# Notes on a Nanobody Against a Cyclic Nucleotide-Binding Domain

## The starting design and how it sits

The target was a cyclic nucleotide-binding domain-containing protein from an Actinomycetes bacterium; the sequence used may be one domain of it. The binder was a nanobody, a single antibody domain that reaches its target mainly through three loops, CDR1, CDR2 and CDR3. Residues are numbered sequentially along each chain as shown.

Target: MSRKTKLDLLREVNLFALCSDKELKRLESLVDEATVPAGTVLIREGEVGVEAYVIVTGTATVTLAGERVGALGPGDAVGEMSLLDRQGPRSATVTADTELAVFVLEPRSFNKLLDEHPGVSKQMAIALARRLRAAEHAPTF

Starting binder: EVQLVESGGGLVQAGESLRLSCAASGSTYEILQWGWYRQPPGKQREGVAAINIGDYIYYAESVKGRFAISKANAKNTVYLQMNSLRPEDTAVYYCKVEKILGDYWGQGTQVTVSS

Predicted structure:
């Protein structure tokens, strides 16, 4: 098992999955790094928030209306839709199971990326279309 | 990032039923699609059933009406109920998970249907 680079982890984020290495290196230069203690609520359902997080190390649990809906690990992102649509409340609660190391993405830095690299917007649109297709259409093999 | 463990395989007689399970662990948030595939002896792996995040389902023609896929999101588990089994259903059955960039496979579980 190899240790993943910052670039590798950013590439694993669904929203950035189709971005080029050049675009990801620019994104890499725009993220902040932070450590979050175990038990911390990173995102609380119903609250308005603007930042997105990418897990570097550790694990977190996603709950919706008190029900567990999934687990997050390295390379997963949460709150990324708030980078695009900042008007809505958070759709789920994210709680650190372990101490987390995270990359923090805030809207200003993100908008700067989109202005400087319009190709990022195209790749994000394709990734979102794939997500939407999977939510609305029957699967294929 | 995602580990898959299949269970429920075994030896049964034609006409009987089996239920396969696939438990996921790791990065299980935002899985786009769960699938069951099988590899019959001496043949290439083929798709059997799939269910996506929108709960849309697809079955291979050879199993339609006999097999049913379902998922339990709270347990991060997908199931394949196999009814009216036939000898031609004999295969190693694999669970697959699809995320936007990555596909993840289980180790497989043997299903053998005797006549």
């Amino acid at each position: 098992m190899s240790r993943k680079t910052k670039l590798d982890l950013l590439r694993e984020v669904n929203l950035f999955a189709l971005c080029s290495d050049k675009e990801l290196k620019r994104l890499e230069s725009l993220v902040d790094e932070a450590t979050v203690p175990a038990g911390t609520v990173l995102i609380r359902e119903g609250e308005v928030g603007v930042e997105a997080y990418v897990i570097v190390t550790g694990t977190a649990t996603v709950t919706l209306a008190g029900e567990r809906v999934g687990a997050l690990g390295p390379g997963d992102a949460v709150g990324e839709m708030s980078l695009l649509d900042r008007q809505g409340p958070r759709s789920a609660t994210v709680t650190a199971d372990t101490e987390l190391a995270v990359f923090v993405l805030e809207p200003r830095s993100f908008n700067k990326l989109l202005d400087e690299h319009p190709g990022v917007s195209k790749q994000m649109a394709i990734a979102l279309a794939r997500r939407l297709r999977a939510a609305e259409h029957a699967p294929t093999f | 990032e995602v580990q898959l463990v299949e269970s429920g395989g075994g030896l049964v007689q034609a006409g009987e039923s089996l239920r396969l399970s696939c438990a996921a662990s790791g990065s299980t948030y935002e899985i786009l699609q769960w699938g069951w595939y099988r590899q019959p002896p001496g043949k290439q792996r083929e798709g059997v059933a799939a269910i996506n995040i929108g709960d849309y389902i697809y079955y291979a023609e050879s199993v339609k009406g006999r097999f049913a896929i379902s998922k339990a999101n709270a347990k991060n588990t997908v199931y394949l109920q196999m009814n009216s089994l036939r000898p031609e259903d004999t295969a190693v059955y694999y669970c697959k998970v699809e995320k936007i960039l990555g596909d993840y496979w289980g180790q497989g579980t043997q299903v053998t249907v005797s006549s």

Structures and outcomes alike were computed, not measured, so any effect on binding described here is a prediction.

In the starting model, CDR1 lay along the target's strands. Binder Tyr29 packed on target Val62, Val69 and Leu72, while binder Glu30 paired with target Arg131 but sat near the like-charged Glu80. CDR2 met the end of a target helix at Ala134 and Ala135 and the tail after it, from His137 to Phe141. There, binder Asn52 hydrogen-bonded to the backbone of Ala134 and His137, and binder Tyr58 packed on Pro139 and Phe141. In CDR3, binder Ile100 and Leu101 leaned on target residues that included Arg11, Asn14 and Ala17.

Each mutant below was built on the best design so far, called the baseline. Try to guess each result from the old contacts before reading on.

## CDR1 on the strands, CDR2 on the helix end

The first mutant combined Y29D and I53V. In CDR1, Tyr29 packed on target Val62, Val69 and Leu72 and shared a backbone-to-backbone hydrogen bond with Ala71. In CDR2, Ile53 packed on Ala134 and Ala135. The pair was predicted to be deleterious, and the baseline stayed as it was. Neither new residue could be placed with confidence. The aspartate probably hurt by bringing a charge to a greasy patch, though the pair does not separate it from the milder I53V.

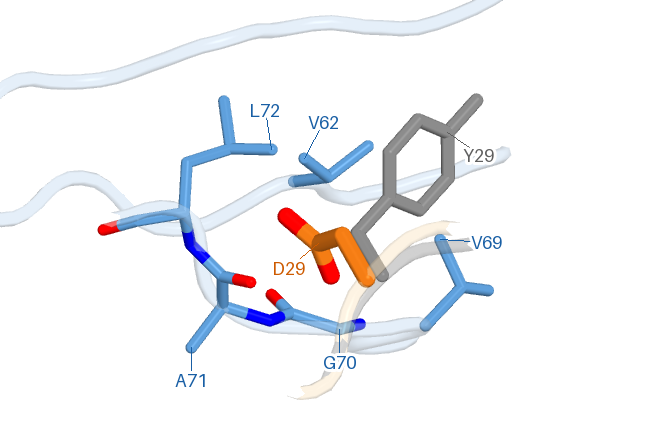
Y29D laid onto the earlier design's pose, with the old side chain gray, the new one orange, and target Val62, Val69, Gly70, Ala71 and Leu72 blue. Each close-up shows one of several predicted models, with close polar atoms joined by dashes; some don't hold up in repeat predictions, and the text doesn't count them.

The next mutant carried G54F alone. Gly54, in CDR2, only grazed target Ala134 and Ala135. This mutant ranked lower than the baseline and was not kept. The model gave no dependable position for Phe54. Size is the likely problem: a large ring was introduced where glycine had no side chain at all, close to the helix.

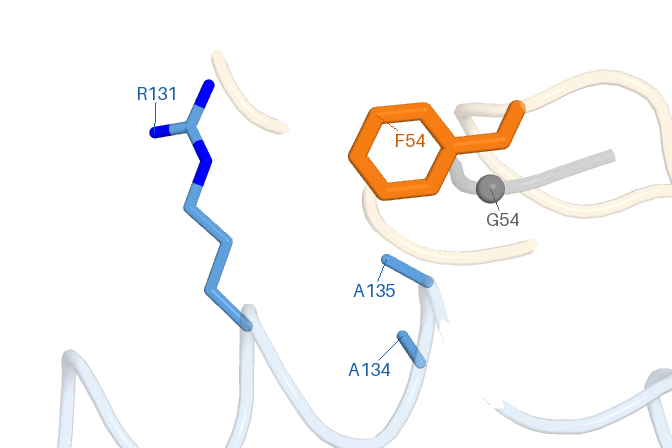
G54F beside target Arg131, Ala134 and Ala135.

## The CDR3 tip near Arg11

L101R changed a CDR3 residue that packed on target Arg11 and Ala17. On charge alone, an arginine facing an arginine looks unpromising. The mutation was nonetheless predicted to be beneficial, and L101R was carried into the new baseline. Arg101 still packed on Arg11 and Ala17, despite the like charge. Elsewhere, binder Glu1 (through its backbone) and Ser27 gained hydrogen bonds to target Glu12, and Tyr29 now packed on Asp76, while Thr28 and Tyr29 lost their hydrogen bonds with Ala71. These mixed changes do not clearly explain the gain.

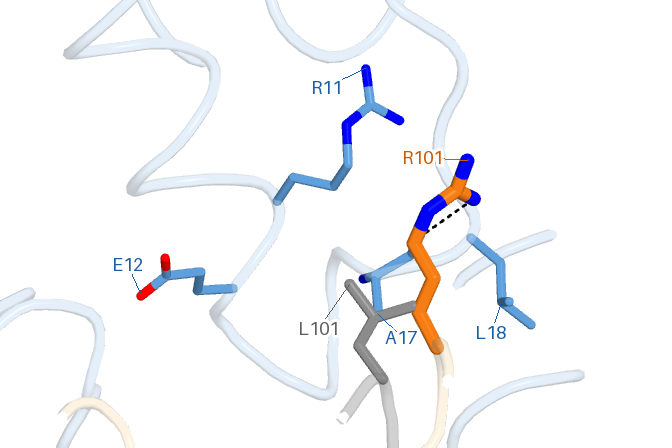
L101R beside target Arg11, Glu12, Ala17 and Leu18.

## CDR1 and CDR2 around Arg131

Three mutations came together next: Y29A, E30W and I53L. In the baseline, Tyr29 packed on target Val62, Leu72 and Asp76, with a backbone hydrogen bond to Asp76. Glu30 formed a salt bridge with Arg131 and a backbone hydrogen bond to Asn14, but lay near Glu80. Ile53 packed on Arg131, Ala134 and Ala135. The triple mutant ranked higher, and all three mutations joined the baseline. Ala29 did little more than graze Asn14, Trp30 packed on Asn14, Leu15 and Arg131, and Leu53 kept the contacts of Ile53. Binder Leu32 also gained packing on Arg130, and Gly54 gained a backbone-to-backbone hydrogen bond with Ala134, while Glu1 lost its bond to Glu12. Trp30 may have helped by trading a negative charge near Glu80 for a broad aromatic surface, but the trio cannot assign the credit.

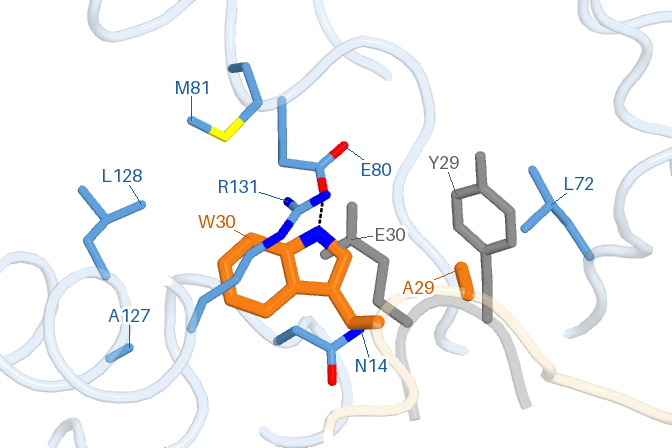
E30W and Y29A beside target Asn14, Leu72, Glu80, Met81, Ala127, Leu128 and Arg131.

S27Y and G54I followed as a pair. Ser27, in CDR1, made only slight contact with target Asp76; Gly54 held its new backbone hydrogen bond with Ala134. The double mutant was predicted to be strongly deleterious, leaving the baseline unchanged. Neither residue settled into a trustworthy position. Both mutations added bulk, which may have crowded the interface, but their shares cannot be told apart.

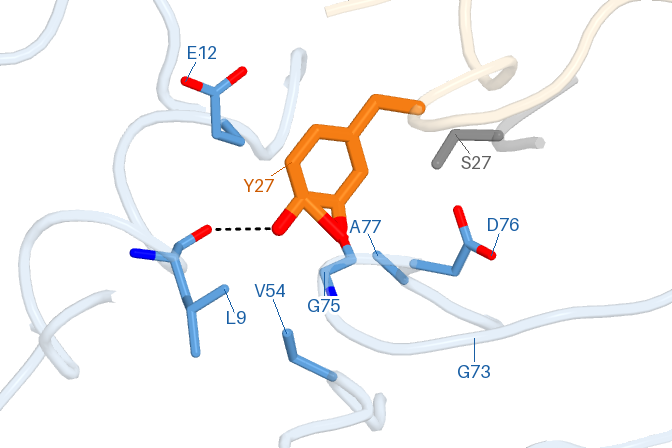
S27Y beside target Leu9, Glu12, Val54, Gly73, Gly75, Asp76 and Ala77.

## The CDR2 edge, the CDR3 pocket and the start of CDR1

The next mutant joined Y56H in CDR2 to I100T in CDR3. Tyr56 packed on target Ala135, Glu136, His137 and Ala138, and Ile100 on Ala17, Leu18 and Ala127. Together they were predicted to be neutral, and neither was adopted. His56 still packed on Glu136, His137 and Ala138 and hydrogen-bonded to the backbone of Ala135. Thr100 kept all of the isoleucine's packing and added hydrogen bonds to Asn14 and, through its own backbone, Arg130. A few new contacts also appeared around binder residues 1, 26 and 27. Most of the original packing survived, which probably explains the small net effect.

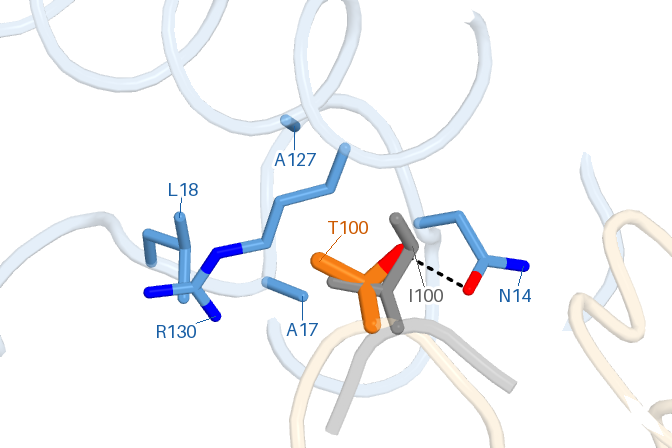
I100T beside target Asn14, Ala17, Leu18, Ala127 and Arg130.

G26K then altered a residue at the start of CDR1 that had no steady contact with the target. It too was predicted to be neutral, and the baseline kept its glycine. Lys26 formed a salt bridge with target Glu12 and a hydrogen bond to the backbone of Pro74. Binder Glu1, Ser27 and Ala29 gained backbone hydrogen bonds, but Leu32 lost its packing on Arg130 and Arg101 its hydrogen bond to the backbone of Ala17. The attraction between opposite charges was perhaps offset by those losses.

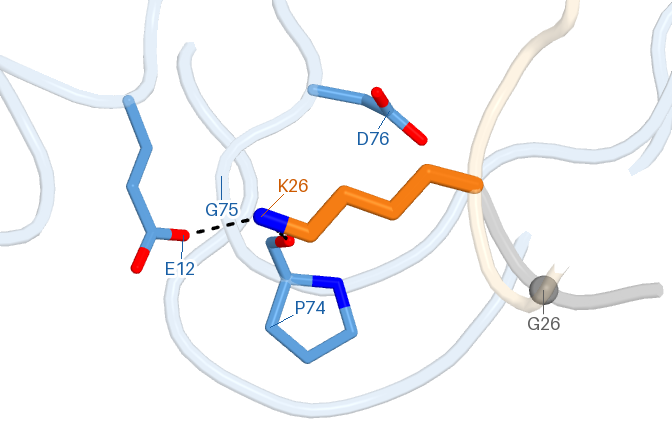
G26K beside target Glu12, Pro74, Gly75 and Asp76.

## CDR2 against the helix end and the tail

N52I tested a CDR2 residue whose side chain hydrogen-bonded to the backbone of target Ala134 and His137 while packing on Ala134 and Pro139. The mutant ranked far lower, so Asn52 stayed. Its predicted placement was no longer reliable. Isoleucine is similar in size to asparagine but cannot hydrogen-bond through its side chain, so the lost polar contacts are the likely cause.

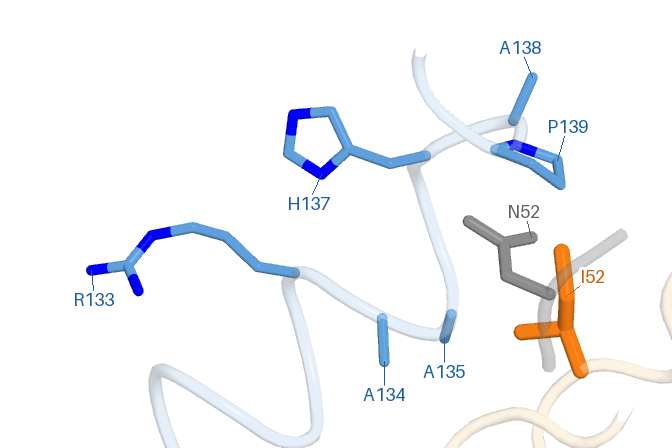
N52I beside target Arg133, Ala134, Ala135, His137, Ala138 and Pro139.

G26S and Y58I came next. Gly26 had no steady target contact, and Tyr58 packed on target Pro139 and Phe141. This double mutant ranked higher than the baseline, and both mutations were carried forward. Ser26 merely brushed Asp76, while Ile58 packed on Pro139, Thr140 and Phe141. Binder Ser27 and Ala29 gained backbone hydrogen bonds to Asp76 and Arg131, and Ala74 began to pack on Arg68, but Ala50 lost its packing on Pro139 and Phe141. A compact greasy side chain may suit the tail at position 58, though G26S was never separated from it.

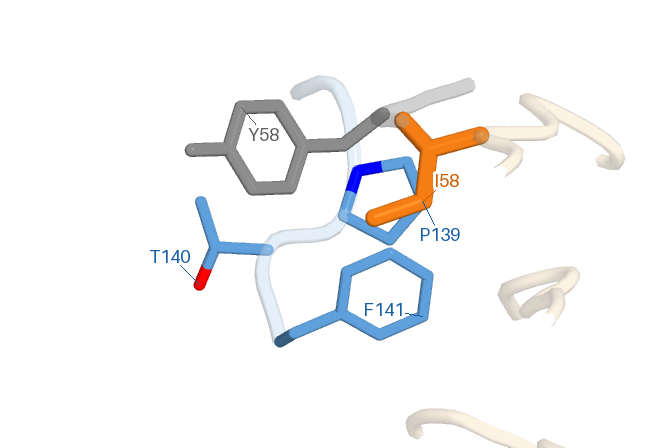
Y58I beside target Pro139, Thr140 and Phe141.

Y56F and I57L made two conservative changes. Tyr56 packed on target Glu136, His137 and Ala138; Ile57 had only a light contact with Pro139. The result was predicted to be neutral, and the baseline was retained. Both new residues touched the same target residues as before. Tyr56 had no hydrogen bond to the target in this baseline, so removing its hydroxyl probably cost little.

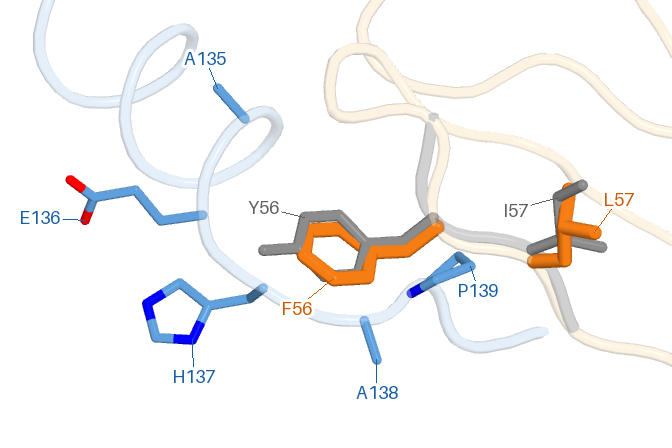
Y56F and I57L beside target Ala135, Glu136, His137, Ala138 and Pro139.

## CDR1 revisited

S26N and A29Y were tried together. Ser26 brushed target Asp76, and Ala29 made a backbone hydrogen bond to Arg131. The pair was predicted to be deleterious and was set aside. Asn26 lightly touched Pro74 and Asp76, while Tyr29 kept the backbone hydrogen bond and added packing on Arg131. Binder Ala50 also regained contact with Pro139. Nothing in these contacts accounts for the drop.

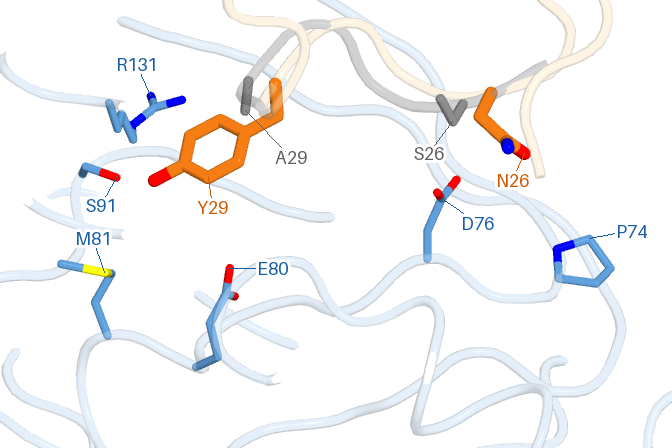
A29Y and S26N beside target Pro74, Asp76, Glu80, Met81, Ser91 and Arg131.

The following mutant paired S27F with L32S. Ser27 made a backbone hydrogen bond to target Asp76, and Leu32 packed on Arg131 and Ala134. It ranked far lower, and the baseline held. Phe27 packed on Val62, Gly70 and Leu72 but lost the bond to Asp76; Ser32 barely reached Ala134. Binder Trp30 lost a hydrogen bond to Glu80, and packing by Tyr56 and Asn76 shrank. Serine is too small to replace leucine's greasy contact, which may explain part of the fall, but S27F could also have contributed.

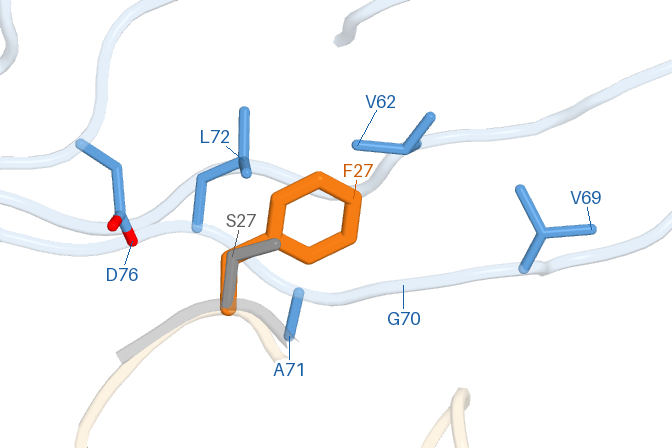
S27F beside target Val62, Val69, Gly70, Ala71, Leu72 and Asp76.

Next came W30F, L32Q and I58M. Trp30 packed on target Asn14, Leu15, Ala127, Leu128 and Arg131 and hydrogen-bonded to Glu80. Leu32 packed on Arg131 and Ala134, and Ile58 on Pro139, Thr140 and Phe141. The trio was predicted to be strongly deleterious, so none was kept. Phe30 packed only on Arg131, with a backbone hydrogen bond to Asn14. Gln32 hydrogen-bonded to the backbone of Arg130 and packed on Ala134, while Met58 lost Thr140. Binder Lys99 gained a salt bridge with Glu12, among other shifts, yet backbone hydrogen bonds from Ala29 and Ile100 disappeared. Phenylalanine is smaller than tryptophan and cannot hydrogen-bond through its side chain, a plausible but unisolated cause.

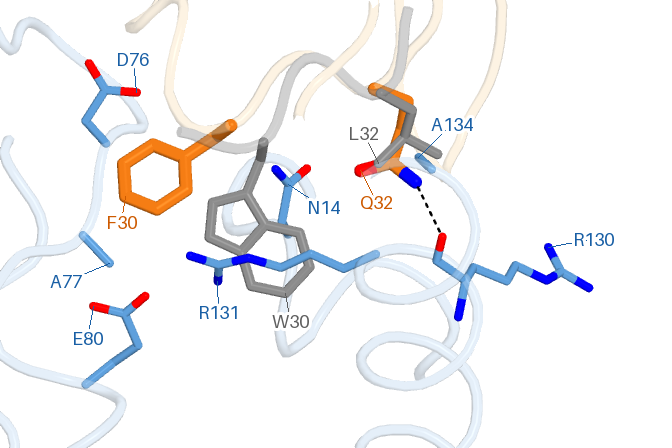
W30F and L32Q beside target Asn14, Asp76, Ala77, Glu80, Arg130, Arg131 and Ala134.

## Gly54 and its neighbors

G54P stood alone, replacing the glycine that shared a backbone-to-backbone hydrogen bond with target Ala134. It ranked far lower and was not adopted. Pro54 packed on Ala135, but the hydrogen bond was gone, Leu53 lost its packing on Ala134 and Ala135, and Tyr56 lost Glu136. Proline is bulkier and stiffer than glycine, and probably disturbed this close approach.

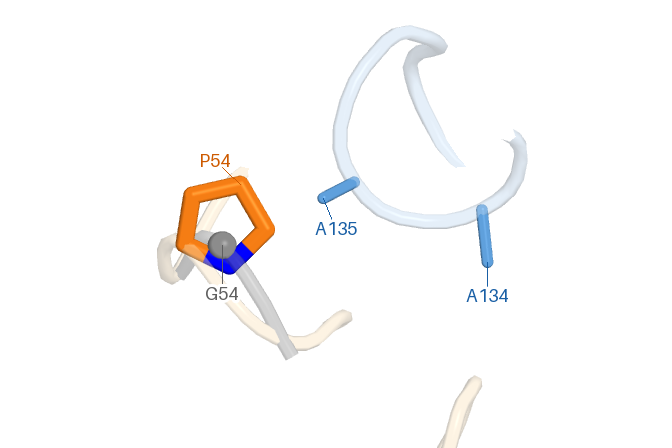
G54P beside target Ala134 and Ala135.

W30I, G54F and I58Y were then combined. Trp30 still had its broad packing and its bond to target Glu80, Gly54 its backbone bond to Ala134, and Ile58 its contacts with Pro139, Thr140 and Phe141. The mutant was predicted to be strongly deleterious, and the baseline did not change. No new residue had a credible placement. Bulk at position 54 is a likely contributor, since G54F had ranked lower by itself in an earlier background; the other two shares remain unknown.

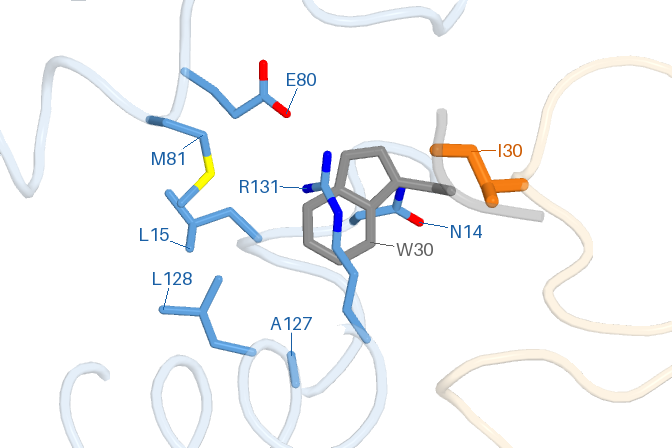
W30I beside target Asn14, Leu15, Glu80, Met81, Ala127, Leu128 and Arg131.

## Charge and size across CDR2, CDR1 and CDR3

N52Y, L53R and R101L spanned two loops. Asn52 hydrogen-bonded to the backbone of target Ala134 and His137 and packed on Pro139. Leu53 packed on Arg131, Ala134 and Ala135. Arg101 packed on Arg11 and Ala17 and hydrogen-bonded to the backbone of Ala17. This mutant ranked far lower, and all three original residues remained. The new ones had no clear modelled position. Arg53 would have brought a positive charge toward Arg131, a plausible source of repulsion, but the three effects cannot be separated.

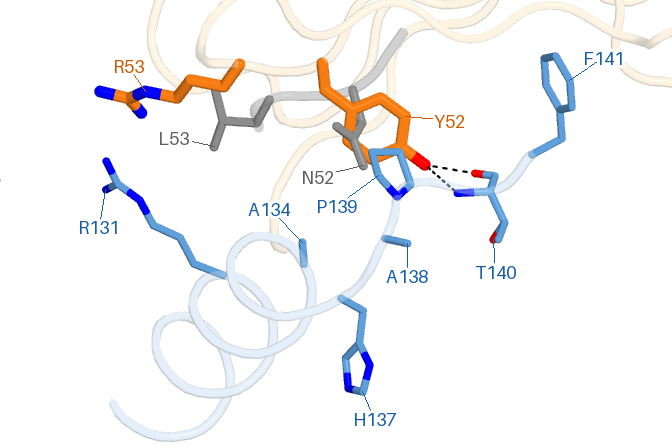
N52Y and L53R beside target Arg131, Ala134, His137, Ala138, Pro139, Thr140 and Phe141.

Another trio joined W30Y, L32E and I100E. Trp30 and Leu32 had the contacts already described, and Ile100 packed on target Ala17, Leu18, Ala127 and Arg130, with a backbone hydrogen bond to Arg130. The prediction was again strongly deleterious, and the baseline survived. None of the replacements was placed convincingly. Glu100 would have put a charge among Ala17, Leu18 and Ala127, which probably hurt, though its partners may have hurt too.

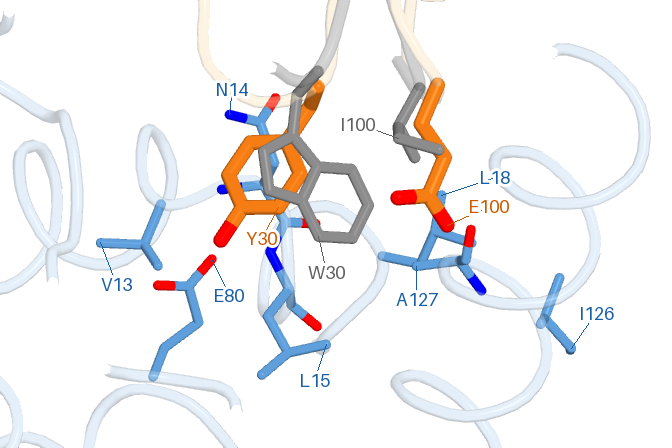
W30Y and I100E laid onto the earlier design's pose, beside target Val13, Asn14, Leu15, Leu18, Glu80, Ile126 and Ala127.

R101G removed the whole side chain that packed on target Arg11 and Ala17 and hydrogen-bonded to the backbone of Ala17. It was predicted to be deleterious, and Arg101 stayed. Gly101 only skimmed Ala17. Binder Ala50 gained packing on Pro139, but Trp30 lost Ala127, Asn76 lost Ala71, and Ile100 lost its backbone bond to Arg130. Glycine has no side chain to replace the arginine's contacts, the likeliest reason for the fall.

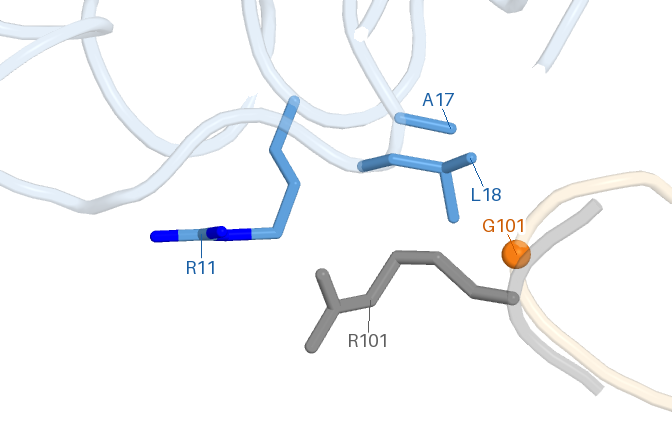
R101G beside target Arg11, Ala17 and Leu18.

## The final design and what this target wants

The last baseline was the best design overall. It carried G26S, Y29A, E30W, I53L, Y58I and L101R, and ranked far higher than the start, with moderate confidence in its predicted interface.

Final binder: EVQLVESGGGLVQAGESLRLSCAASSSTAWILQWGWYRQPPGKQREGVAAINLGDYIIYAESVKGRFAISKANAKNTVYLQMNSLRPEDTAVYYCKVEKIRGDYWGQGTQVTVSS

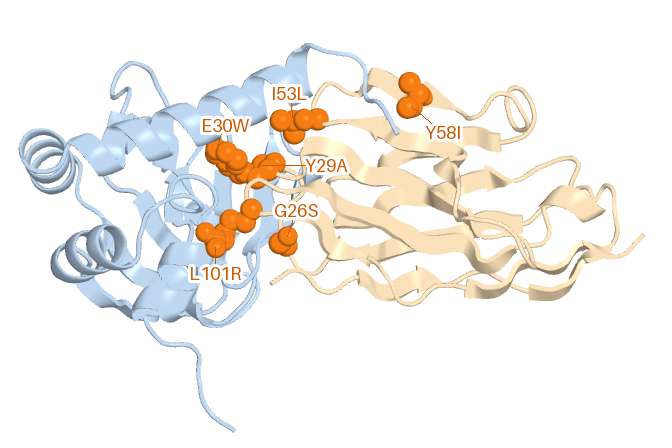
The whole final complex, with the target pale blue, the binder pale orange, and the side chains that differ from the start shown as orange spheres.

The predictions favor a binder that grips the target's helix end and tail through CDR2. Position 52 wants asparagine, whose side chain reaches the backbone of target Ala134 and His137; isoleucine alone ranked far lower. Position 54 wants glycine: phenylalanine and proline each ranked lower alone, and isoleucine did so within a pair. Position 53 seems to suit a greasy side chain such as leucine, and arginine there is best avoided, though it was tested only in a trio. Position 56 accepted tyrosine, phenylalanine or histidine with little predicted change. Isoleucine at 58 arrived with a gain, but its own share is unproven.

In CDR1, tryptophan at 30 and leucine at 32 cover the region around target Arg131. Every replacement tried after Trp30 was in place ranked far lower, but always in company, so these preferences are likely rather than settled. Small residues at 27 and 29 also look safer than the aromatic ones tried, with the same caution. Position 26 has more freedom, since lysine was neutral there.

In CDR3, position 101 favors arginine, which ranked above both leucine and glycine in single changes, even beside target Arg11. That is a useful warning against judging a contact by charge alone. Position 100 packs among Ala17, Leu18 and Ala127, where isoleucine served well, threonine was tolerated alongside Y56H, and glutamate is a doubtful choice. Overall, the predictions favor keeping the polar grip of Asn52, the close fit at Gly54 and the greasy cover around Arg131, while avoiding bulk at 54 and new charges in the packed regions.